A loop tyrosine, followed in the chain by a glycine and a proline, was the landmark of this site on a DUF952 domain-containing protein from Actinomycetota. Near it lay a short helix ending in acidic residues. The binder was a helical miniprotein of 73 residues. All structures here were computed, and every verdict on binding is a prediction drawn from a modelled interface, with nothing measured.

Target sequence: MIFHIADRDRWLRSCVEGSYTASTTGVELADEGFIHLSTPQQVPGVVERFYRGMTNLVLLHVDETRLTAPLVYEQLAGAPEPFPHLYGPLNIDAVVHIDDPFPPPTLSVRTG

Starting binder: SEEEKKKAKEYLKNMWGYVRKGDFKKAFEYFEKAAKLMKNMVKAYKIFRKIRKAKKKDREKLFKELMELVENQ

In silico complex, binder last:
Amino acid sequence: MIFHIADRDRWLRSCVEGSYTASTTGVELADEGFIHLSTPQQVPGVVERFYRGMTNLVLLHVDETRLTAPLVYEQLAGAPEPFPHLYGPLNIDAVVHIDDPFPPPTLSVRTG
Amino acid sequence: SEEEKKKAKEYLKNMWGYVRKGDFKKAFEYFEKAAKLMKNMVKAYKIFRKIRKAKKKDREKLFKELMELVENQ
Repeated sequence: MIFHIADRDRWLRSCVEGSYTASTTGVELADEGFIHLSTPQQVPGVVERFYRGMTNLVLLHVDETRLTAPLVYEQLAGAPEPFPHLYGPLNIDAVVHIDDPFPPPTLSVRTG
Repeated sequence: SEEEKKKAKEYLKNMWGYVRKGDFKKAFEYFEKAAKLMKNMVKAYKIFRKIRKAKKKDREKLFKELMELVENQ
């Protein structure tokens, strides 16, 4: 299972259109040349580096066996480790679960 | 198939027309249609990224590389 952090409205629009083409926040497949995905272990670091303080996000759970575009694990300049890069649109039916909202709400804890 | 190659080449020629006009949104739309018909999508996307980043004078060579990729699949 690999993951993608998406803007909620962009995800919903993509479901209607039948194709998802956003990459990291503010970057498109057309600009970057791939959609940036994450392993489970990589998600917290990506949130901190690129999504800190952002709202209106969902976490897409992506089944890589359902992907129609090629997935390549590679480390590009400036990255701390290899990441899964999808060289084409993310087909909607590869997304098998969605966490909404993401990150999950922080519980207010009252001592008592 | 030869029909898929022909369609891919046609889409890439349309893409090139928009690249020459500086309309990279339309160029990408046609590129994406072509890429779906190509065996080596990874290489295709990497070449398209190079076209976007290249100086105008260098783009035609990259376009020809992309056409060759289709022809040789």

The binder began with helices 2 and 3 facing the target, and its Val42, Tyr45 and Lys46 gathered around that tyrosine, Tyr87. Lys46 also formed a salt bridge with the target's Glu74. Each mutant was compared with the parent sequence, meaning the best design up to that point. Changed residues always belong to the binder.

The first mutant had arginine in place of Met41, a helix 3 residue that rested against the target's Pro70. Predicted affinity rose, and this became the parent sequence. Arg41 kept the proline contact and added a hydrogen bond to the backbone of target Thr68, while binder Arg52 settled against target Asp31. Arginine probably suited the spot because its long stem can cover a proline while its tip reaches a carbonyl.

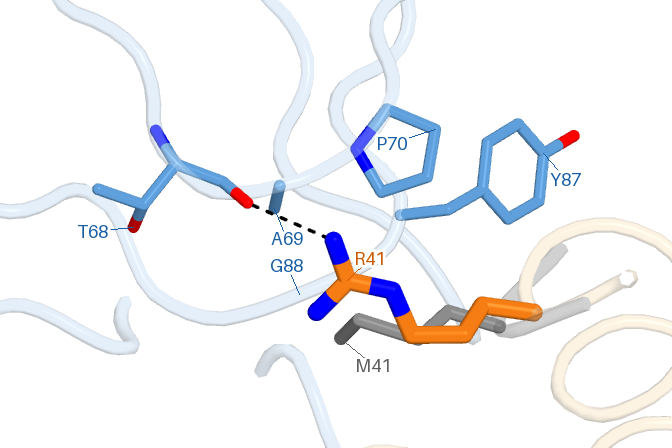
Arginine in place of Met41 near target Thr68, Pro70 and Tyr87, with the old side chain gray, the new one orange and target residues blue. Only one of the repeated predictions is pictured each time, with dashes for its possible hydrogen bonds; the text goes by what most predictions agree on, which may be fewer bonds.

Next came arginine in place of Glu32, asparagine in place of Arg41, leucine in place of Phe48 and threonine in place of Arg49. Binder Glu32 had touched target Pro89, Arg41 had reached Thr68 and Pro70, Phe48 had grazed Ala30, and Arg49 had hydrogen-bonded to the backbone of the target's Glu32. The mutant ranked far lower, with no reliable docked arrangement. Shortening several helix 3 side chains may have removed too much, but no single change could be blamed.

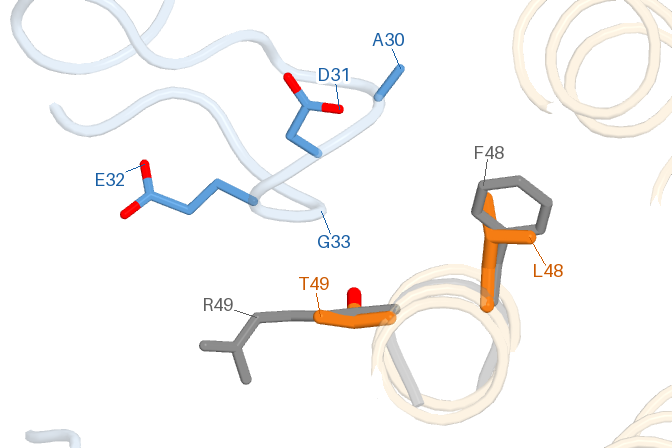
Threonine in place of Arg49 and leucine in place of Phe48, overlaid on the parent's pose by target Ala30, Asp31 and Glu32.

Glycine in place of Lys13, leucine in place of Lys33 and aspartate in place of Asn40 altered residues with no lasting target contact. The set was predicted to be tolerated, with no gain, and was not kept. The new residues also stayed clear of the target, and although binder Glu32 lost its contact with Pro89, this seemed to matter little.

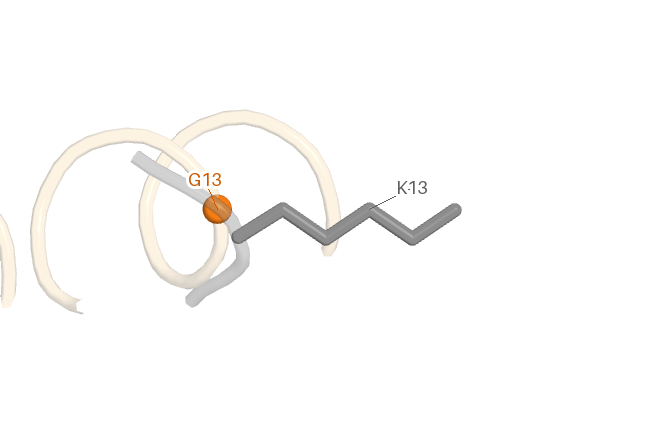
Glycine in place of Lys13, with no target residue close enough to draw.

Asparagine in place of Tyr45 changed a helix 3 ring that lay across the target's Leu29, Gly33, Tyr87 and Gly88. Predicted affinity fell sharply, and the model could no longer place the binder with confidence. Glycines leave backbone exposed for a flat ring to lie on, and a small polar amide presumably could not cover that surface.

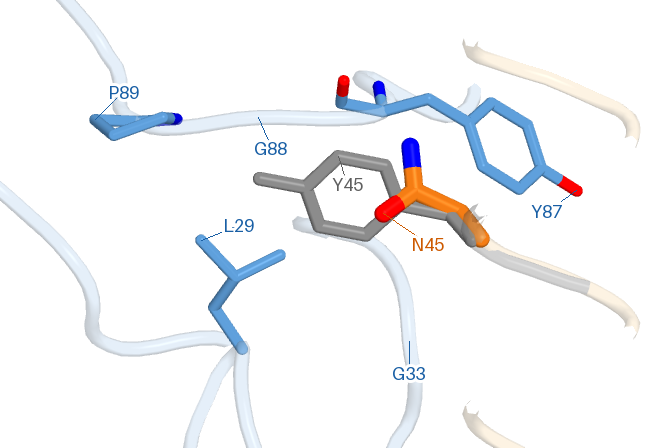
Asparagine in place of Tyr45, overlaid on the parent's pose by target Leu29, Gly33, Tyr87 and Gly88.

Another mutant carried proline in place of Phe48, which only brushed the target's Ala30 from helix 3. This was predicted to be severely damaging, and no dependable complex emerged. So light a contact hardly accounted for the loss. More likely, proline, which lacks a backbone hydrogen-bond donor, distorted the helix carrying most of the interface.

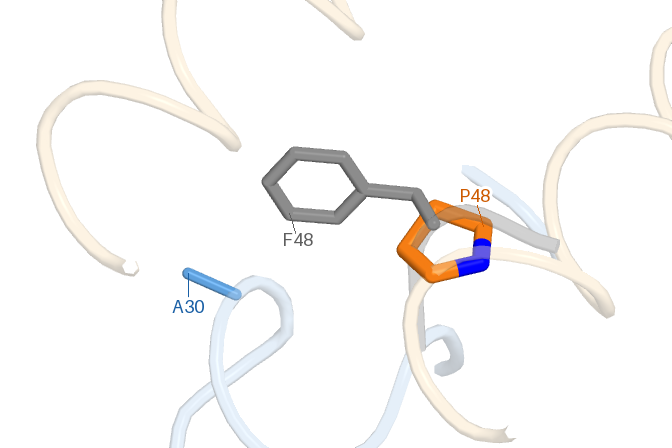
Proline in place of Phe48 beside target Ala30.

Phenylalanine in place of Val42 enlarged a helix 3 side chain nestled among target Pro70, Val72 and Tyr87. It ranked far below the parent sequence, and its position on the target was uncertain. Valine apparently filled this hydrophobic hollow already, leaving too little room for a ring.

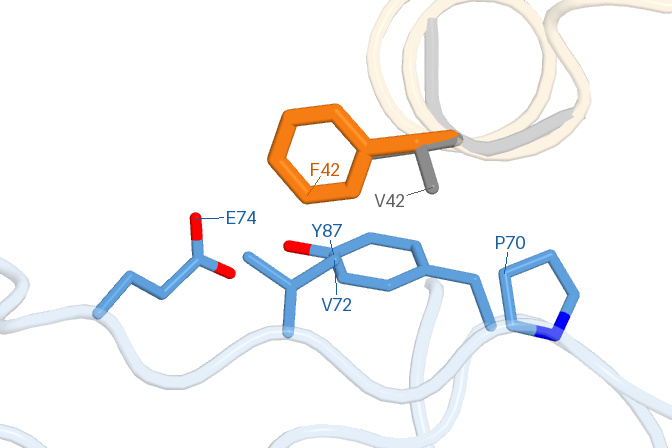
Phenylalanine in place of Val42, overlaid on the parent's pose by target Pro70, Val72 and Tyr87.

One combination put arginine in place of Glu32, glutamine in place of Arg41, asparagine in place of Tyr45 and leucine in place of Arg52. The old residues had met, in turn, target Pro89, the Thr68 and Pro70 loop, the surface around Tyr87, and Asp31 through a salt bridge. Predicted affinity fell steeply, with no credible docking. Asn45 alone had done as much, so little could be learned about the other changes.

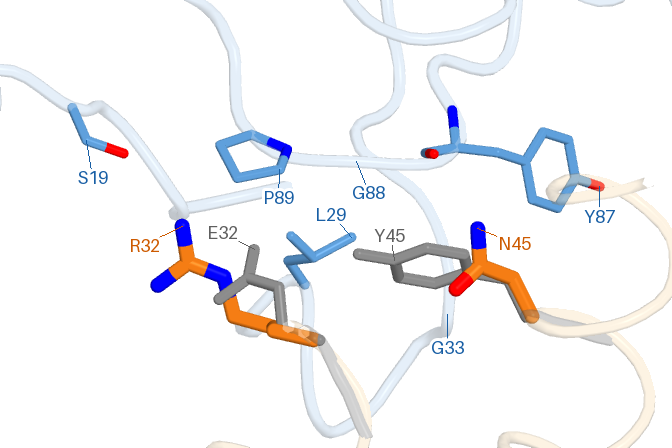
Asparagine in place of Tyr45 and arginine in place of Glu32, overlaid on the parent's pose by target Leu29, Tyr87 and Pro89.

Phenylalanine in place of Met15, asparagine in place of Glu32 and serine in place of Ala54 were tried together. Of the old residues, only Glu32 on helix 2 touched the target, at Pro89. The mutant ranked higher and became the parent sequence. Asn32 still met Pro89, while Phe15 and Ser54 made no regular target contact. Binder Phe48 now sat firmly on Ala30 and Arg49 reached Phe34, though Arg52 lay less closely on Asp31. The binder may have seated a little differently, but the credit could not be divided.

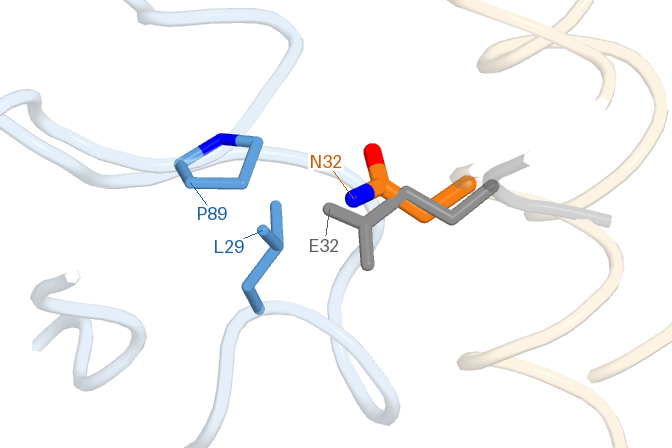
Asparagine in place of Glu32 near target Leu29 and Pro89.

The following mutant had glutamine in place of Asn32, serine in place of Ala35, alanine in place of Ser54 and glutamate in place of Asp58. Only Asn32 had been in contact, against target Pro89. Predicted affinity held level, and the parent sequence stayed. Gln32 merely skimmed Leu29 and Pro89, and the rest remained off the interface, suggesting that neither a close Pro89 contact nor Ser54 was essential.

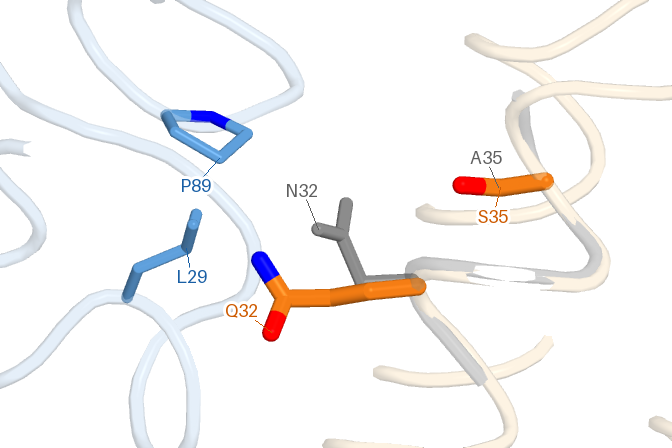
Glutamine in place of Asn32 and serine in place of Ala35, with target Leu29 and Pro89.

Glutamate in place of Arg49 reversed the charge of a helix 3 residue that lay against target Glu32 and Phe34 and hydrogen-bonded to the Glu32 backbone. The change was predicted to be highly damaging, leaving no trustworthy complex. A carboxylate cannot donate that bond, and it was probably repelled by the target's Asp31 and Glu32.

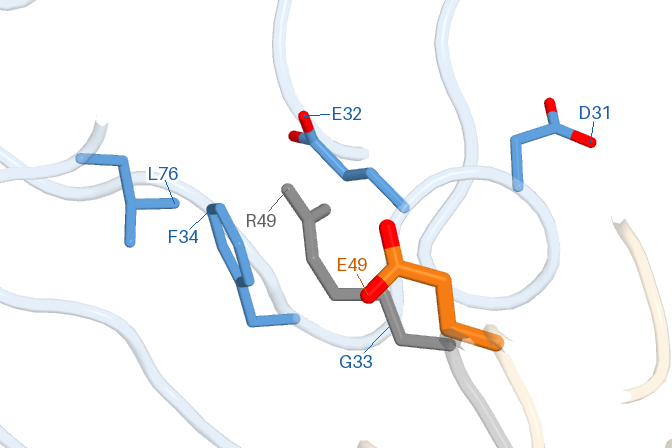
Glutamate in place of Arg49 near target Asp31, Glu32 and Phe34.

Isoleucine in place of Val42, phenylalanine in place of Tyr45 and valine in place of Phe48 kept helix 3 hydrophobic. The old side chains had covered target Pro70, Val72 and Tyr87 (Val42), Gly33, Tyr87 and Gly88 (Tyr45), and Ala30 and Gly33 (Phe48). This mutant ranked much lower and found no convincing placement. Added bulk at 42, the missing hydroxyl at 45 or the missing ring at 48 could each have contributed. Hydrophobicity alone was evidently not enough.

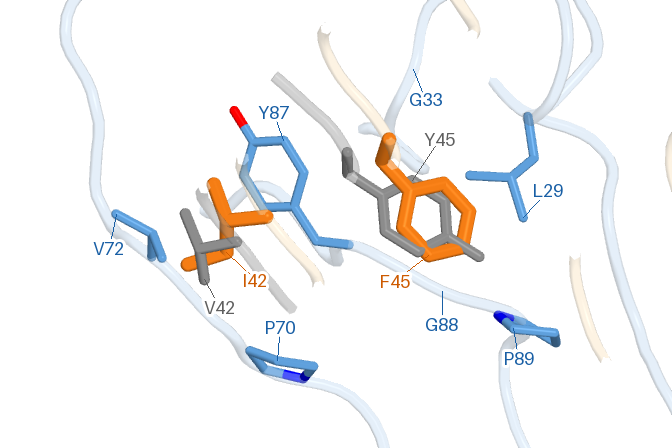
Phenylalanine in place of Tyr45 and isoleucine in place of Val42 near target Gly33, Pro70, Val72 and Tyr87.

Tyrosine in place of Phe48 added a hydroxyl to the ring lying on target Ala30 and Gly33. It was predicted to be advantageous and was carried forward. Tyr48 preserved those contacts and hydrogen-bonded to the Ala30 backbone, and binder Arg49 gained a salt bridge with target Glu32. The hydroxyl likely anchored the ring at no cost to its packing.

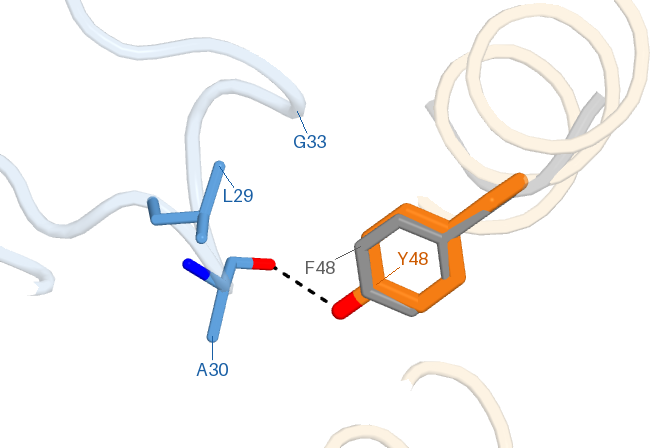
Tyrosine in place of Phe48 beside target Leu29, Ala30 and Gly33.

Glutamate in place of Lys6 reversed a charge on helix 1, away from the interface. The ranking was essentially unchanged, so the parent sequence stood. Glu6 made no persistent target contact either, which probably explained the indifference.

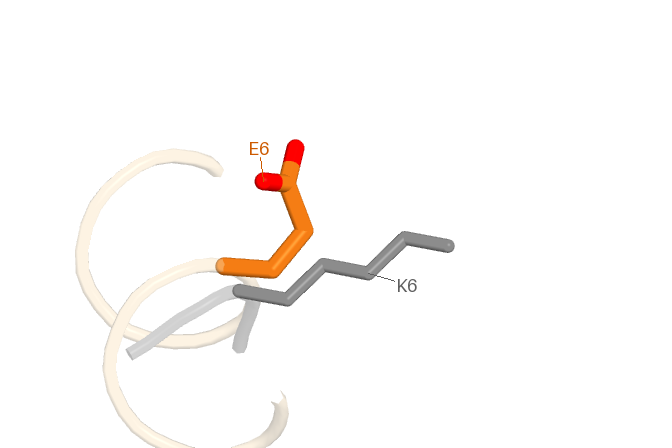
Glutamate in place of Lys6, with no target residue within drawing range.

A further mutant combined arginine in place of Lys21, glycine in place of Phe28, serine in place of Glu29 and glutamine in place of Arg41. Phe28 on helix 2 had covered target Leu29 and Ala30, Arg41 by now touched only Pro70, and the others had no regular contact. Predicted affinity fell. Gly28 scarcely reached Ala30, and binder Arg49 stopped lying against target Glu32, although Gln41 kept Pro70 and hydrogen-bonded to the Tyr87 backbone. Loss of the ring was a plausible cause, though this mutant did not isolate it.

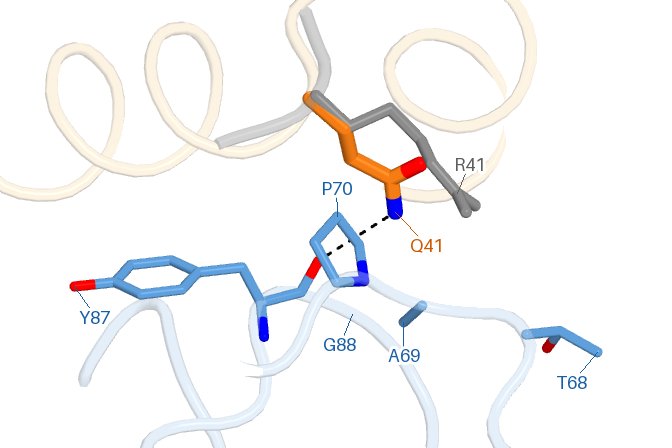
Glutamine in place of Arg41 near target Thr68, Pro70 and Tyr87.

Glutamine in place of Phe28 altered that contact with target Leu29 and Ala30 on its own. The mutant ranked far lower. Gln28 still touched both residues, but binder Tyr45 lost Gly33 and Arg49 lost its salt bridge with target Glu32. A flexible polar side chain seemed a poor match for this nonpolar patch, and the ring may also have steadied the neighbouring contacts.

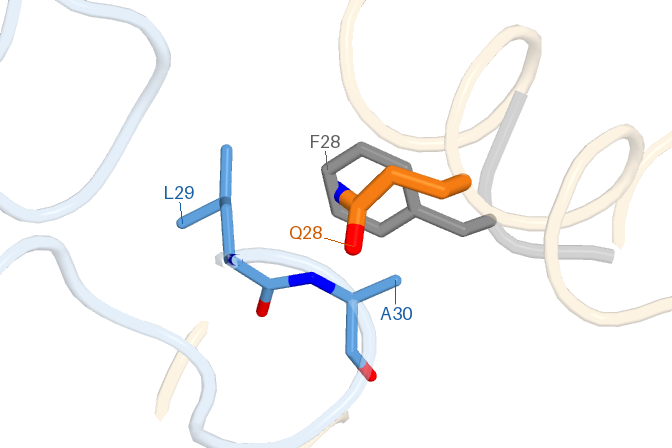
Glutamine in place of Phe28 against target Leu29 and Ala30.

Glutamate in place of Lys6 returned alongside aspartate in place of Asn32, aspartate in place of Asn40 and lysine in place of Glu68. Among the old residues, Asn32 alone met the target, at Pro89. Predicted affinity rose, and the whole set entered the parent sequence. Asp32 stayed on Pro89, and the others remained out of contact. Binder Arg41 extended to Ala69, while Arg49 lay less closely on target Glu32. These small shifts did not clearly explain the gain, and Glu6 had done nothing by itself.

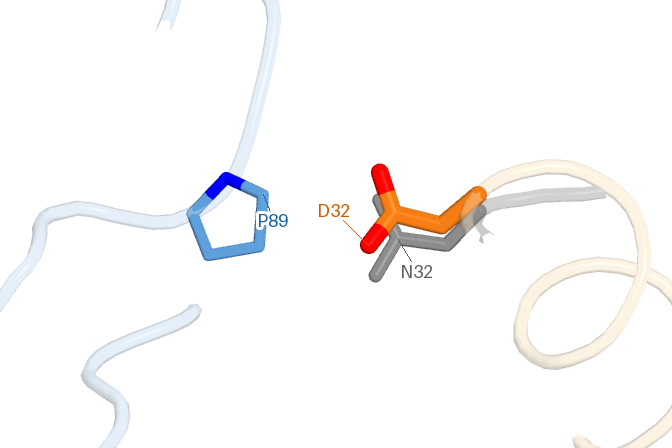
Aspartate in place of Asn32 beside target Pro89.

Threonine in place of Arg52 shortened a helix 3 residue that formed a salt bridge with target Asp31 and a hydrogen bond to the Ala30 backbone. A large fall in predicted affinity followed. Thr52 made only glancing contact with either residue, presumably lacking both the reach and the charge.

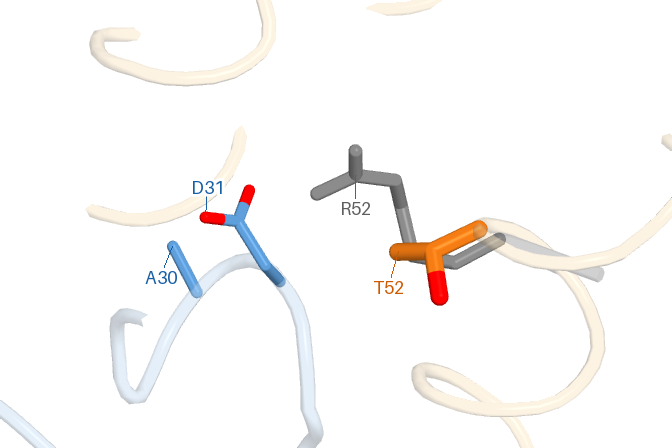
Threonine in place of Arg52 near target Ala30 and Asp31.

Aspartate in place of Phe28 put a charge where the ring had rested on target Leu29 and Ala30. It was predicted to be very damaging, and the binder had no well-defined position. As with glutamine, nonpolar cover was probably lost, here with the added cost of a carboxylate near an acidic helix.

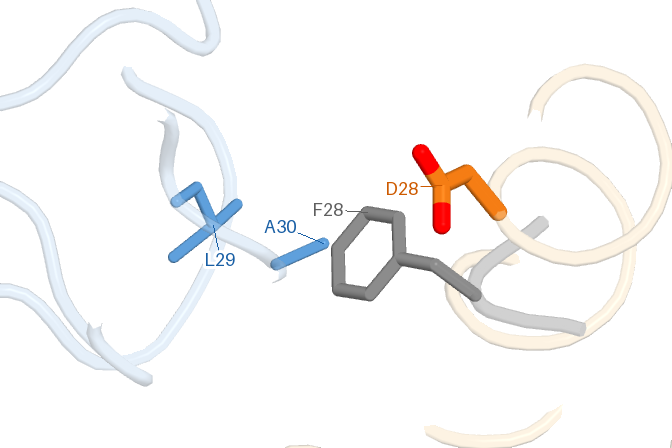
Aspartate in place of Phe28 beside target Leu29 and Ala30.

The best design overall ranked far higher than the start and had a confidently predicted interface. It carried Glu6, Phe15, Asp32, Asp40, Arg41, Tyr48, Ser54 and Lys68, of which only Arg41 and Tyr48 had improved the ranking as single changes.

Final binder: SEEEKEKAKEYLKNFWGYVRKGDFKKAFEYFDKAAKLMKDRVKAYKIYRKIRKSKKKDREKLFKELMKLVENQ

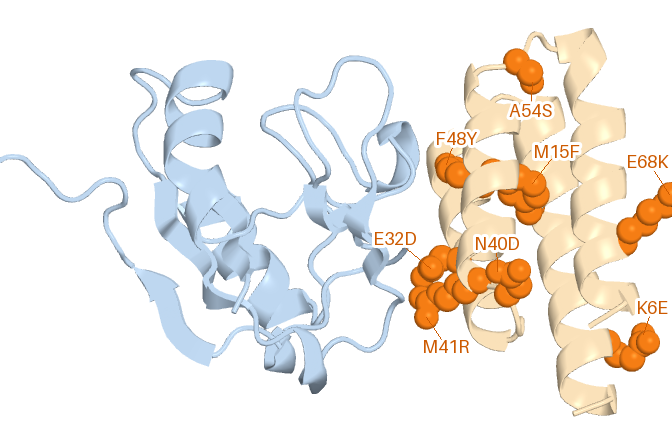
The whole final complex, with the target pale blue, the binder pale orange and side chains that differ from the start as orange spheres.

Taken together, the predictions favored shape-matched packing bordered by positive charges. The core was a compact valine at binder position 42 among target Pro70, Val72 and Tyr87, tyrosine at 45 over Gly33, Tyr87 and Gly88, and phenylalanine at 28 on Leu29 and Ala30. Tyrosine at 48 added a hydrogen bond to the target's backbone. Arginines at 49 and 52 suited the acidic helix and its backbone carbonyls, and arginine at 41 suited the Pro70 loop. Lys46 paired with target Glu74 in both the starting and final designs but was never varied. Position 32 accepted several acidic or amide side chains, and changes away from the interface were often tolerated.

The predictions argued against polar replacements for Phe28, a small polar residue at 45, a ring at 42, proline within helix 3, a negative charge at 49 and a short neutral side chain at 52.